Researcher: A tyrosine on one of the target's helices meets several binder side chains at once, beside a largely hydrophobic patch. The target is an NYN domain-containing protein from Brachyspira, and the design is a helical minibinder.

Target: MKKVFAYIDGFNSYHCLKSAIESQNSTLTNKNKWINYRKLISLFFDKNTDIDKIMFFSAIPYHVYKYDVNKRTDKINKHNAFYEILEKYCNIEVVNGRFGKKIVTDTCPNCNKQIKLKKHEEKETDVSLSINILYDALTIKELDTIVIISSDTDYIPIIKMILERTNKKIKMLFPINSLINKEFSKISNKNYSAKTIKERHIKLSQIPDKVVIDDIIYQTPYI

Starting design: SSKNMKEVLEMVLYIFERLAPDQAKEFKKKASGFSSESLKEFFDVIDENGGSFEKLMEFIDKQ

The predicted pose of the binder on its target:
């Protein structure tokens, strides 16, 4: 059985999905944000595959709505509900799910600090994701395939390093509606492959609206 | 082996230099002085914390 680990750039995936839902030709709605990523990834592999470790790397852009408390609270609650169901129902490890208070500043609404803070958070997530891939690729002998869910070119260095230093396969899954940089097509290696997540994959991988685990009710927050 | 761990550390430093250059200078300086014990501890932090950037920086700051 081929062992597969997956590493999901949750911030990039969320914004791509939001863009897809808002597009003119989409049949997706906010209800479709309730995604079983373990099921989703399985759609790209055969039955002789053990999809084992899945890590979901995310950061809530807490400071983006700092002047609309109700909208900020609602967004945070939805993200936290999603992170919890990924952990409890999908057996997915969620990493870096929120900002701390010292990341959020109380400067004016049009200040550069919001842009600066967003950029720092993305780099910290990219580093954490890349280090987890590197450690697992070099220490887990039975790991056959590494799945990366992102369109961010910041992962190209780790992709190239793994392909150069190991015999492990990398399967890139581009989020729905993502803009794919041509630098990804320049990766020429027999162990590298890429696919794009489509609406049908998202529809086939929905978490049930209501799930009961150990007498605790988990209800989708998406209407 | 400690030889493999030093090689992995160099790859981690490479990632920091590309993705987090502001922190890479301090990390590289402290990592150059790692004993065999500190090197093992570094990888234990990765293994126990899922490679969390925050936990890695906490470890580096203590060195």
């Amino acid at each position: 059985m081929k062992k597969v680990f997956a590493y999901i750039d949750g911030f990039n995936s969320y914004h791509c999905l939001k863009s897809a839902i808002e597009s003119q030709n989409s049949t997706l709605t906010n209800k479709n944000k309730w995604i079983n990523y373990r099921k989703l990834i399985s759609l790209f592999f055969d039955k002789n595959t053990d999809i084992d470790k899945i890590m979901f790397f995310s950061a809530i852009p807490y400071h983006v709505y700092k002047y609309d408390v109700n909208k900020r609270t609602d967004k945070i609650n939805k993200h936290n509900a999603f992170y919890e169901i990924l952990e409890k129902y999908c057996n997915i490890e969620v990493v870096n799910g929120r900002f701390g208070k010292k990341i959020v500043t109380d400067t004016c609404p049009n200040c550069n600090k919001q842009i600066k803070l967003k950029k720092h958070e993305e780099k910290e997530t990219d580093v954490s994701l890349s280090i987890n891939i590197l450690y697992d690729a070099l220490t887990i002998k039975e790991l056959d395939t590494i799945v990366i869910i992102s369109s961010d070119t910041d992962y190209i260095p780790i992709i190239k390093m793994i392909l150069e230093r190991t015999n492990k396969k990398i399967k890139m899954l581009f989020p729905i509606n993502s803009l794919i940089n041509k630098e990804f097509s320049k990766i020429s290696n027999k162990n590298y492959s890429a696919k794009t997540i489509k609406e049908r994959h998202i529809k086939l991988s929905q978490i049930p609206d209501k799930v009961v685990i150990d007498d605790i009710i988990y209800q989708t927050p998406y209407i | 082996s400690s030889k493999n761990m030093k090689e992995v550390l160099e790859m981690v430093l490479y990632i920091f230099e590309r993705l987090a250059p502001d922190q890479a200078k301090e990390f590289k300086k402290k990592a150059s002085g790692f004993s065999s014990e500190s090197l093992k501890e570094f990888f234990d932090v990765i293994d126990e914390n899922g490679g969390s950037f925050e936990k890695l920086m906490e470890f580096i700051d203590k060195q």

Modeller: That tyrosine is Y135, and the binder's third helix rests against it. The first helix covers the target's V127, I131, L134 and M161. Every structure and outcome here is a computed prediction, with no binding measurements behind it.

Researcher: Binder M11 lies against the target's L134, M161 and R165, and binder D47 against Y135. Does M11E with D47L make a weaker binder?

Modeller: Yes, it is predicted to be weaker, so the starting sequence remains the working design. The mutant has no reliable placement on the target. A carboxylate beside leucine and methionine is plausibly costly, but either swap could be responsible.

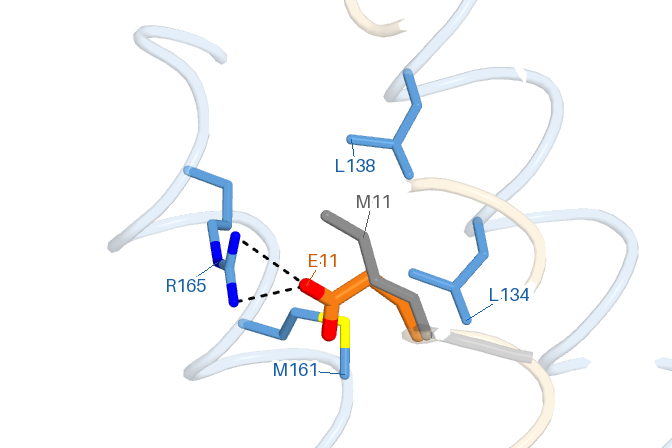
M11E, with the old side chain in gray, the new one in orange and target L134, L138, M161 and R165 in blue. In every panel, a dashed line is a polar contact in that particular model; the text counts only contacts that most of the models share.

Researcher: Is D47E with G50K favourable? D47 touches target Y135, while G50, in a binder loop, makes a backbone hydrogen bond to target N132.

Modeller: Yes, the prediction is favourable, and both swaps enter the working design. The longer E47 still touches Y135 and now hydrogen-bonds to it. K50 keeps the backbone bond and forms a salt bridge with target E93. These polar additions probably outweigh binder L56 leaving target I131, though neither swap can be credited alone.

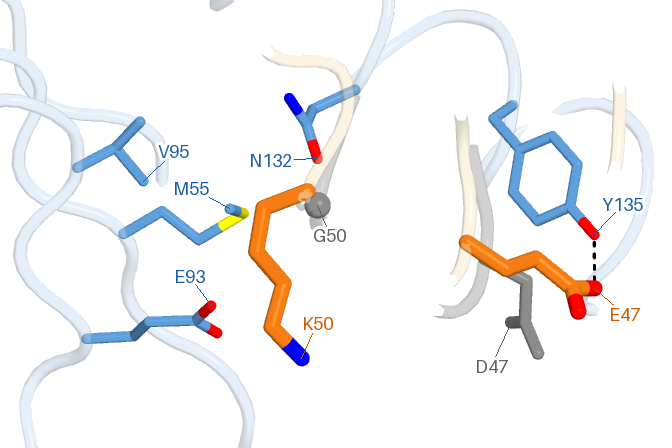
G50K and D47E, with target E93, N132 and Y135.

Researcher: Binder M11 now touches target L138 as well as L134, M161 and R165. What is the expected outcome of M11K?

Modeller: Binding is likely to be greatly impaired, so methionine stays. No dependable bound arrangement emerges. Lysine would presumably put a charge among hydrophobic side chains, close to the already positive R165.

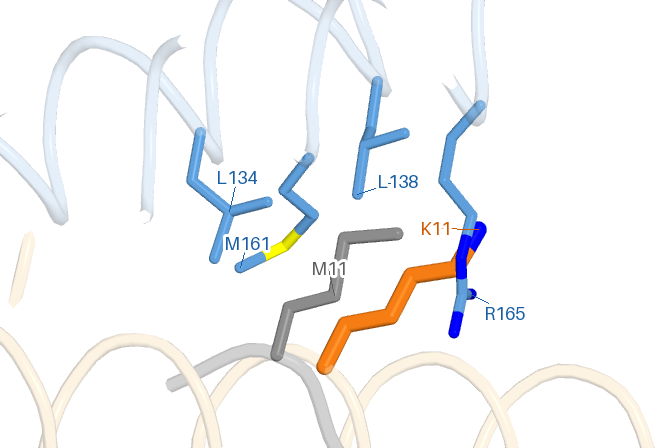
M11K laid onto the earlier design's pose, with target L134, L138, M161 and R165.

Researcher: G51, in the binder's loop, makes a backbone hydrogen bond to target S128. True or false: G51W weakens binding.

Modeller: True, as modelled, and the swap is dropped. Tryptophan keeps that bond and reaches the target's I131, N132 and Y135, but binder I46 loses hold of I131 and Y135. The large ring seems to displace packing that was already useful.

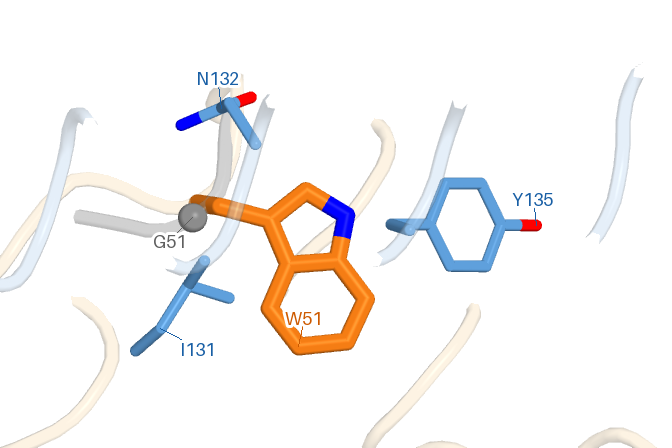
G51W, with target I131, N132 and Y135.

Researcher: E10, on the binder's first helix, forms a salt bridge with target R165, and G51 has its bond to S128. Is E10Y with G51T tolerated without loss of affinity?

Modeller: No, predicted affinity falls sharply, and neither swap is kept. The complex is too uncertain to read contacts from. Tyrosine cannot replace the charge pairing, and branched threonine may strain a loop suited to glycine, but their effects cannot be separated.

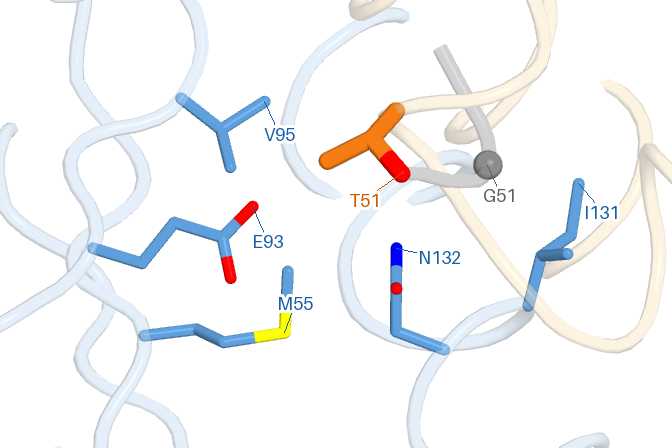
G51T laid onto the earlier design's pose, with target M55, E93, V95, I131 and N132.

Researcher: Would I regret ordering E10T alone, at that same position facing target R165?

Modeller: Probably, since computed binding gets worse. E10 stays. Threonine makes no lasting contact with the target, which suggests that glutamate's reach and negative charge are useful here.

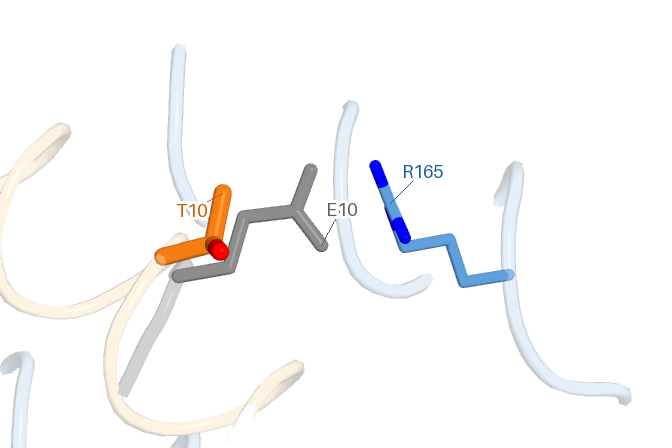
E10T, with target R165.

Researcher: Binder Y14, on the first helix, touches target M161, and F43, on the third, touches target Y135. Does Y14F with F43I make a weaker binder?

Modeller: No, a stronger one is predicted, and it becomes the working design. F14 nestles against the target's P157 and I158 as well as M161. I43 only grazes Y135, while binder V8 shifts from target L138 to Y135. Losing the hydroxyl may let the ring settle into a nonpolar patch, although F43I could also contribute.

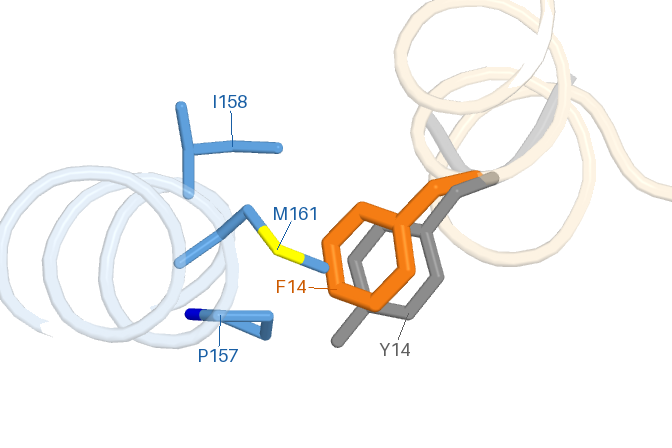
Y14F, with target P157, I158 and M161.

Researcher: Binder V8 now rests on Y135, and L19, further along the first helix, meets the target's D126, V127 and D154. Is V8M with L19T a favourable change?

Modeller: No, it is modelled as strongly unfavourable and is set aside. M8 adds target L138, but T19 no longer reaches D154. Binder F14 also loses target I158, and binder I15 loses target I131. A shorter residue at one end and a longer one at the other may unseat the helix.

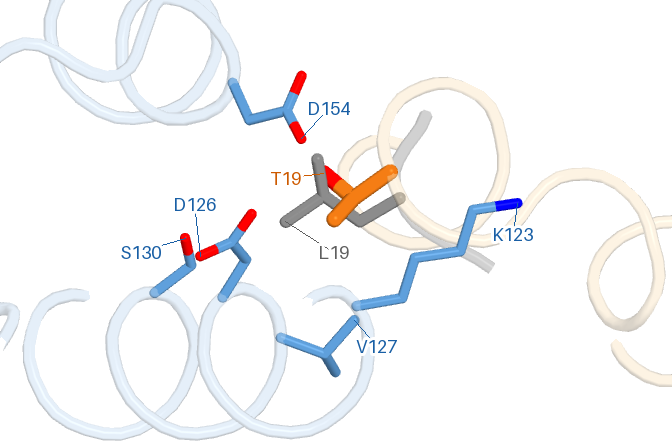
L19T, with target D126, V127 and D154.

Researcher: N4, near the start of the binder's first helix, just brushes the target's L138 and T139. What should I expect from N4K?

Modeller: Binding is likely comparable, and the working design keeps N4. Lysine hydrogen-bonds to the backbone of L138, but a bond at the rim may offer little over contact with water.

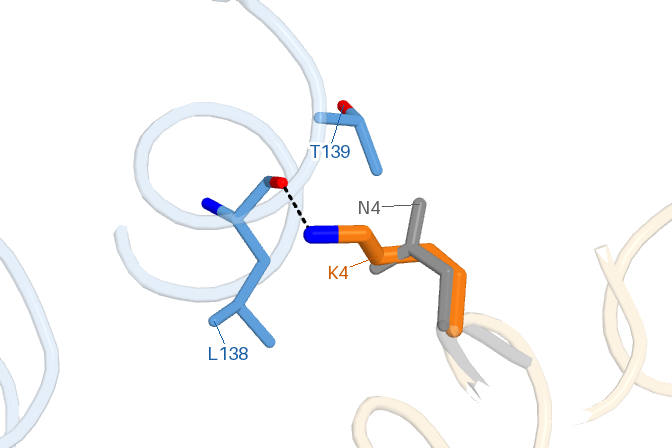
N4K, with target L138 and T139.

Researcher: E58, on the binder's fourth helix, has no persistent target contact. True or false: E58R makes a weaker binder.

Modeller: True, and the predicted loss is large, so E58 stays. Arginine has no persistent contact either, so the contacts do not explain this. Reversing the charge might disturb longer-range electrostatics or the binder's own fold.

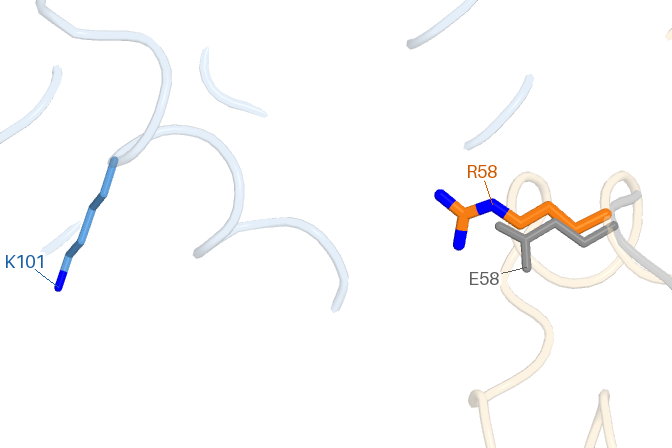
E58R, with target K101.

Researcher: Is N4L with L19F tolerated? Binder N4 skims target L138 and T139, and L19 lies against target D126, V127 and D154.

Modeller: Yes, with predicted affinity about unchanged, and the working design stays as it is. L4 sits more fully on L138 and T139. F19 retains leucine's partners and adds the target's Y155 and I158. There appears to be room for bulk here, but more contact does not automatically help.

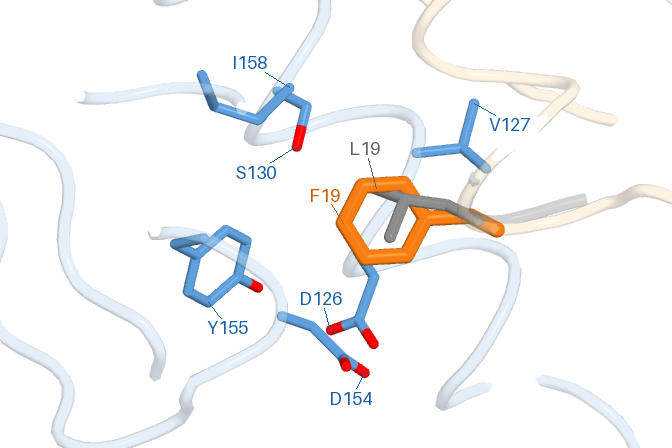
L19F, with target D126, V127, D154, Y155 and I158.

Researcher: Binder F14 covers target P157, I158 and M161, while loop residue S52 lightly touches target S128. Is F14W with S52N something I'd regret ordering?

Modeller: Probably, as binding is expected to worsen, and neither is adopted. W14 has the same partners, and N52 only grazes the target's N96 and S128. The contacts give no clear cause. Phenylalanine may fit the patch better, or the loop swap may carry the cost.

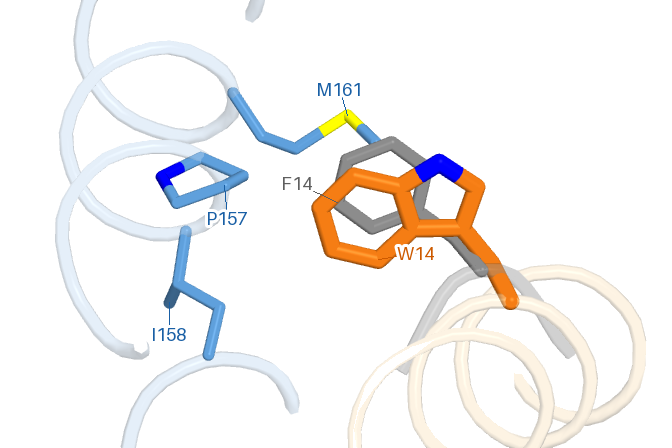
F14W, with target P157, I158 and M161.

Researcher: Binder M11 still touches target L134, L138, M161 and R165. Does M11A weaken binding?

Modeller: No, it strengthens predicted binding, and A11 joins the working design. Alanine touches just L134 and M161, and binder E7 loses its salt bridge with R165. A small, helix-friendly side chain may let the helix seat more comfortably, without the charge that glutamate or lysine brings to this nonpolar spot.

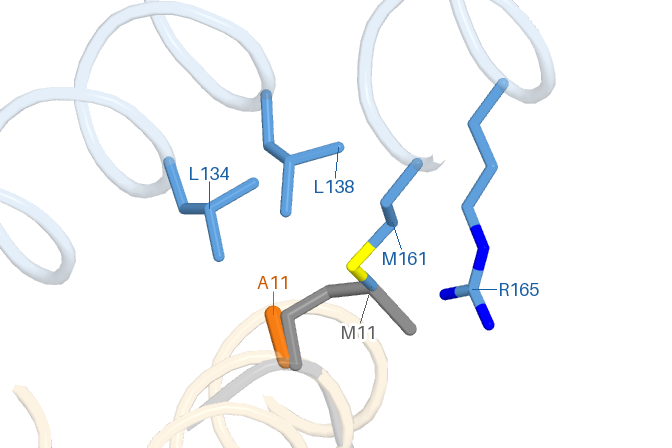
M11A, with target L134, L138, M161 and R165.

Researcher: F53, on the binder's fourth helix, lies against target E124 and V127 and makes a backbone hydrogen bond to S128. Is F53I favourable?

Modeller: No, the prediction is unfavourable, so F53 remains. Isoleucine still touches E124 and V127, but the backbone bonds to S128 from both this position and binder G51 disappear. The aromatic ring probably holds the neighbouring backbone where those bonds can form.

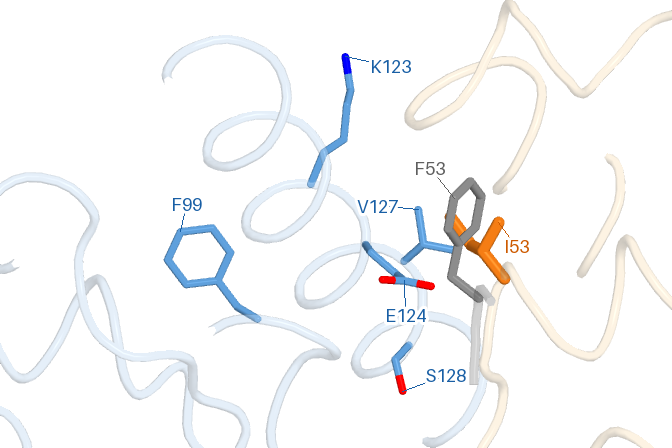
F53I, with target E124, V127 and S128.

Researcher: Binder R18, on the first helix, rests on target P157, and G51 bonds to target S128. What is the expected outcome of R18Q with G51D?

Modeller: Binding is likely to be severely impaired, and the mutant is discarded. Q18 still touches P157, but D51 gives up S128 and meets target V95. Binder K50 leaves target E93, settles against N132 and Y135, and comes near the like-charged K53 of the target. This loop rearrangement points toward G51D, though R18Q cannot be cleared.

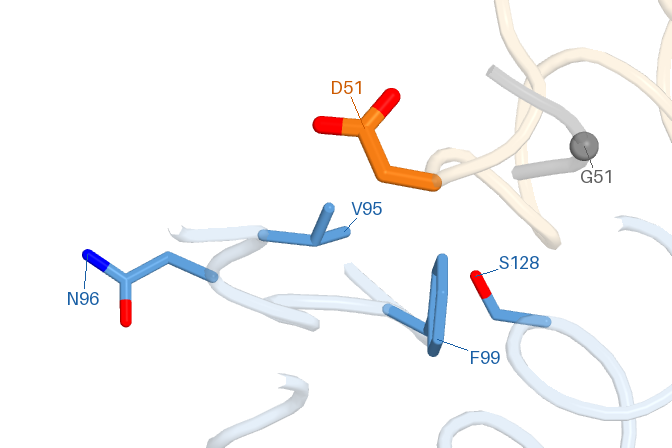
G51D, with the old binder laid onto the new pose beside target V95, N96, F99 and S128.

Researcher: Binder E7 touches target L138, and Q23, on the second helix, hydrogen-bonds to target K123. Is E7F with Q23E tolerated without loss of affinity?

Modeller: No, computed affinity drops, and both are left out. E23 forms a salt bridge with K123, but F7 only brushes target L138 and R165, and binder E54 ends up near target E124. Looser packing and repulsion between those glutamates may outweigh the new bridge.

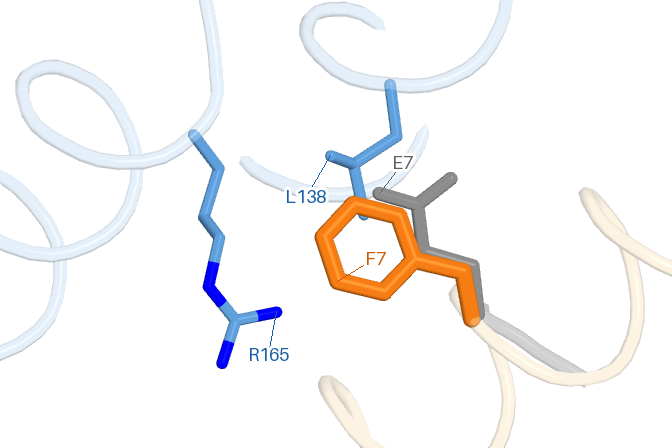
E7F, with target L138 and R165.

Researcher: Which design is best overall?

Modeller: The one carrying M11A, Y14F, F43I, D47E and G50K. It is predicted to bind far better than the start, and its interface is modelled with confidence.

Final design: SSKNMKEVLEAVLFIFERLAPDQAKEFKKKASGFSSESLKEFIDVIEENKGSFEKLMEFIDKQ

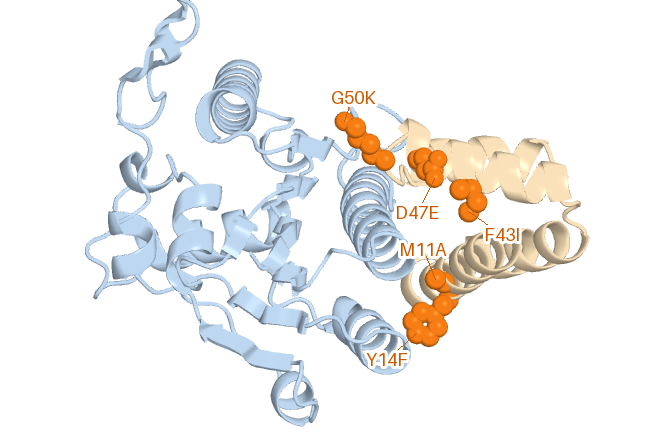
The final complex, with the target in pale blue, the binder in pale orange and side chains that differ from the start as orange spheres.

Researcher: What does this target want from a binder?

Modeller: The predictions favor a first helix with a well-fitted nonpolar face. That means small A11 against the target's L134 and M161, F14 on its P157, I158 and M161, V12 and I15 over its I131, and leucine or perhaps phenylalanine at binder position 19. Target Y135 is surrounded by binder V8, I46 and a hydrogen-bonding E47. Further along, they favor K50 paired with target E93, and G51 and aromatic F53 presenting their backbones to target S128. The support for F14, I43, E47 and K50 comes from paired swaps.

They disfavor charge at binder position 11, replacing G51, isoleucine at 53, losing the glutamate at 10 and reversing the charge at 58. Extra bulk or a new polar bond is no gain in itself, especially when it displaces existing contacts.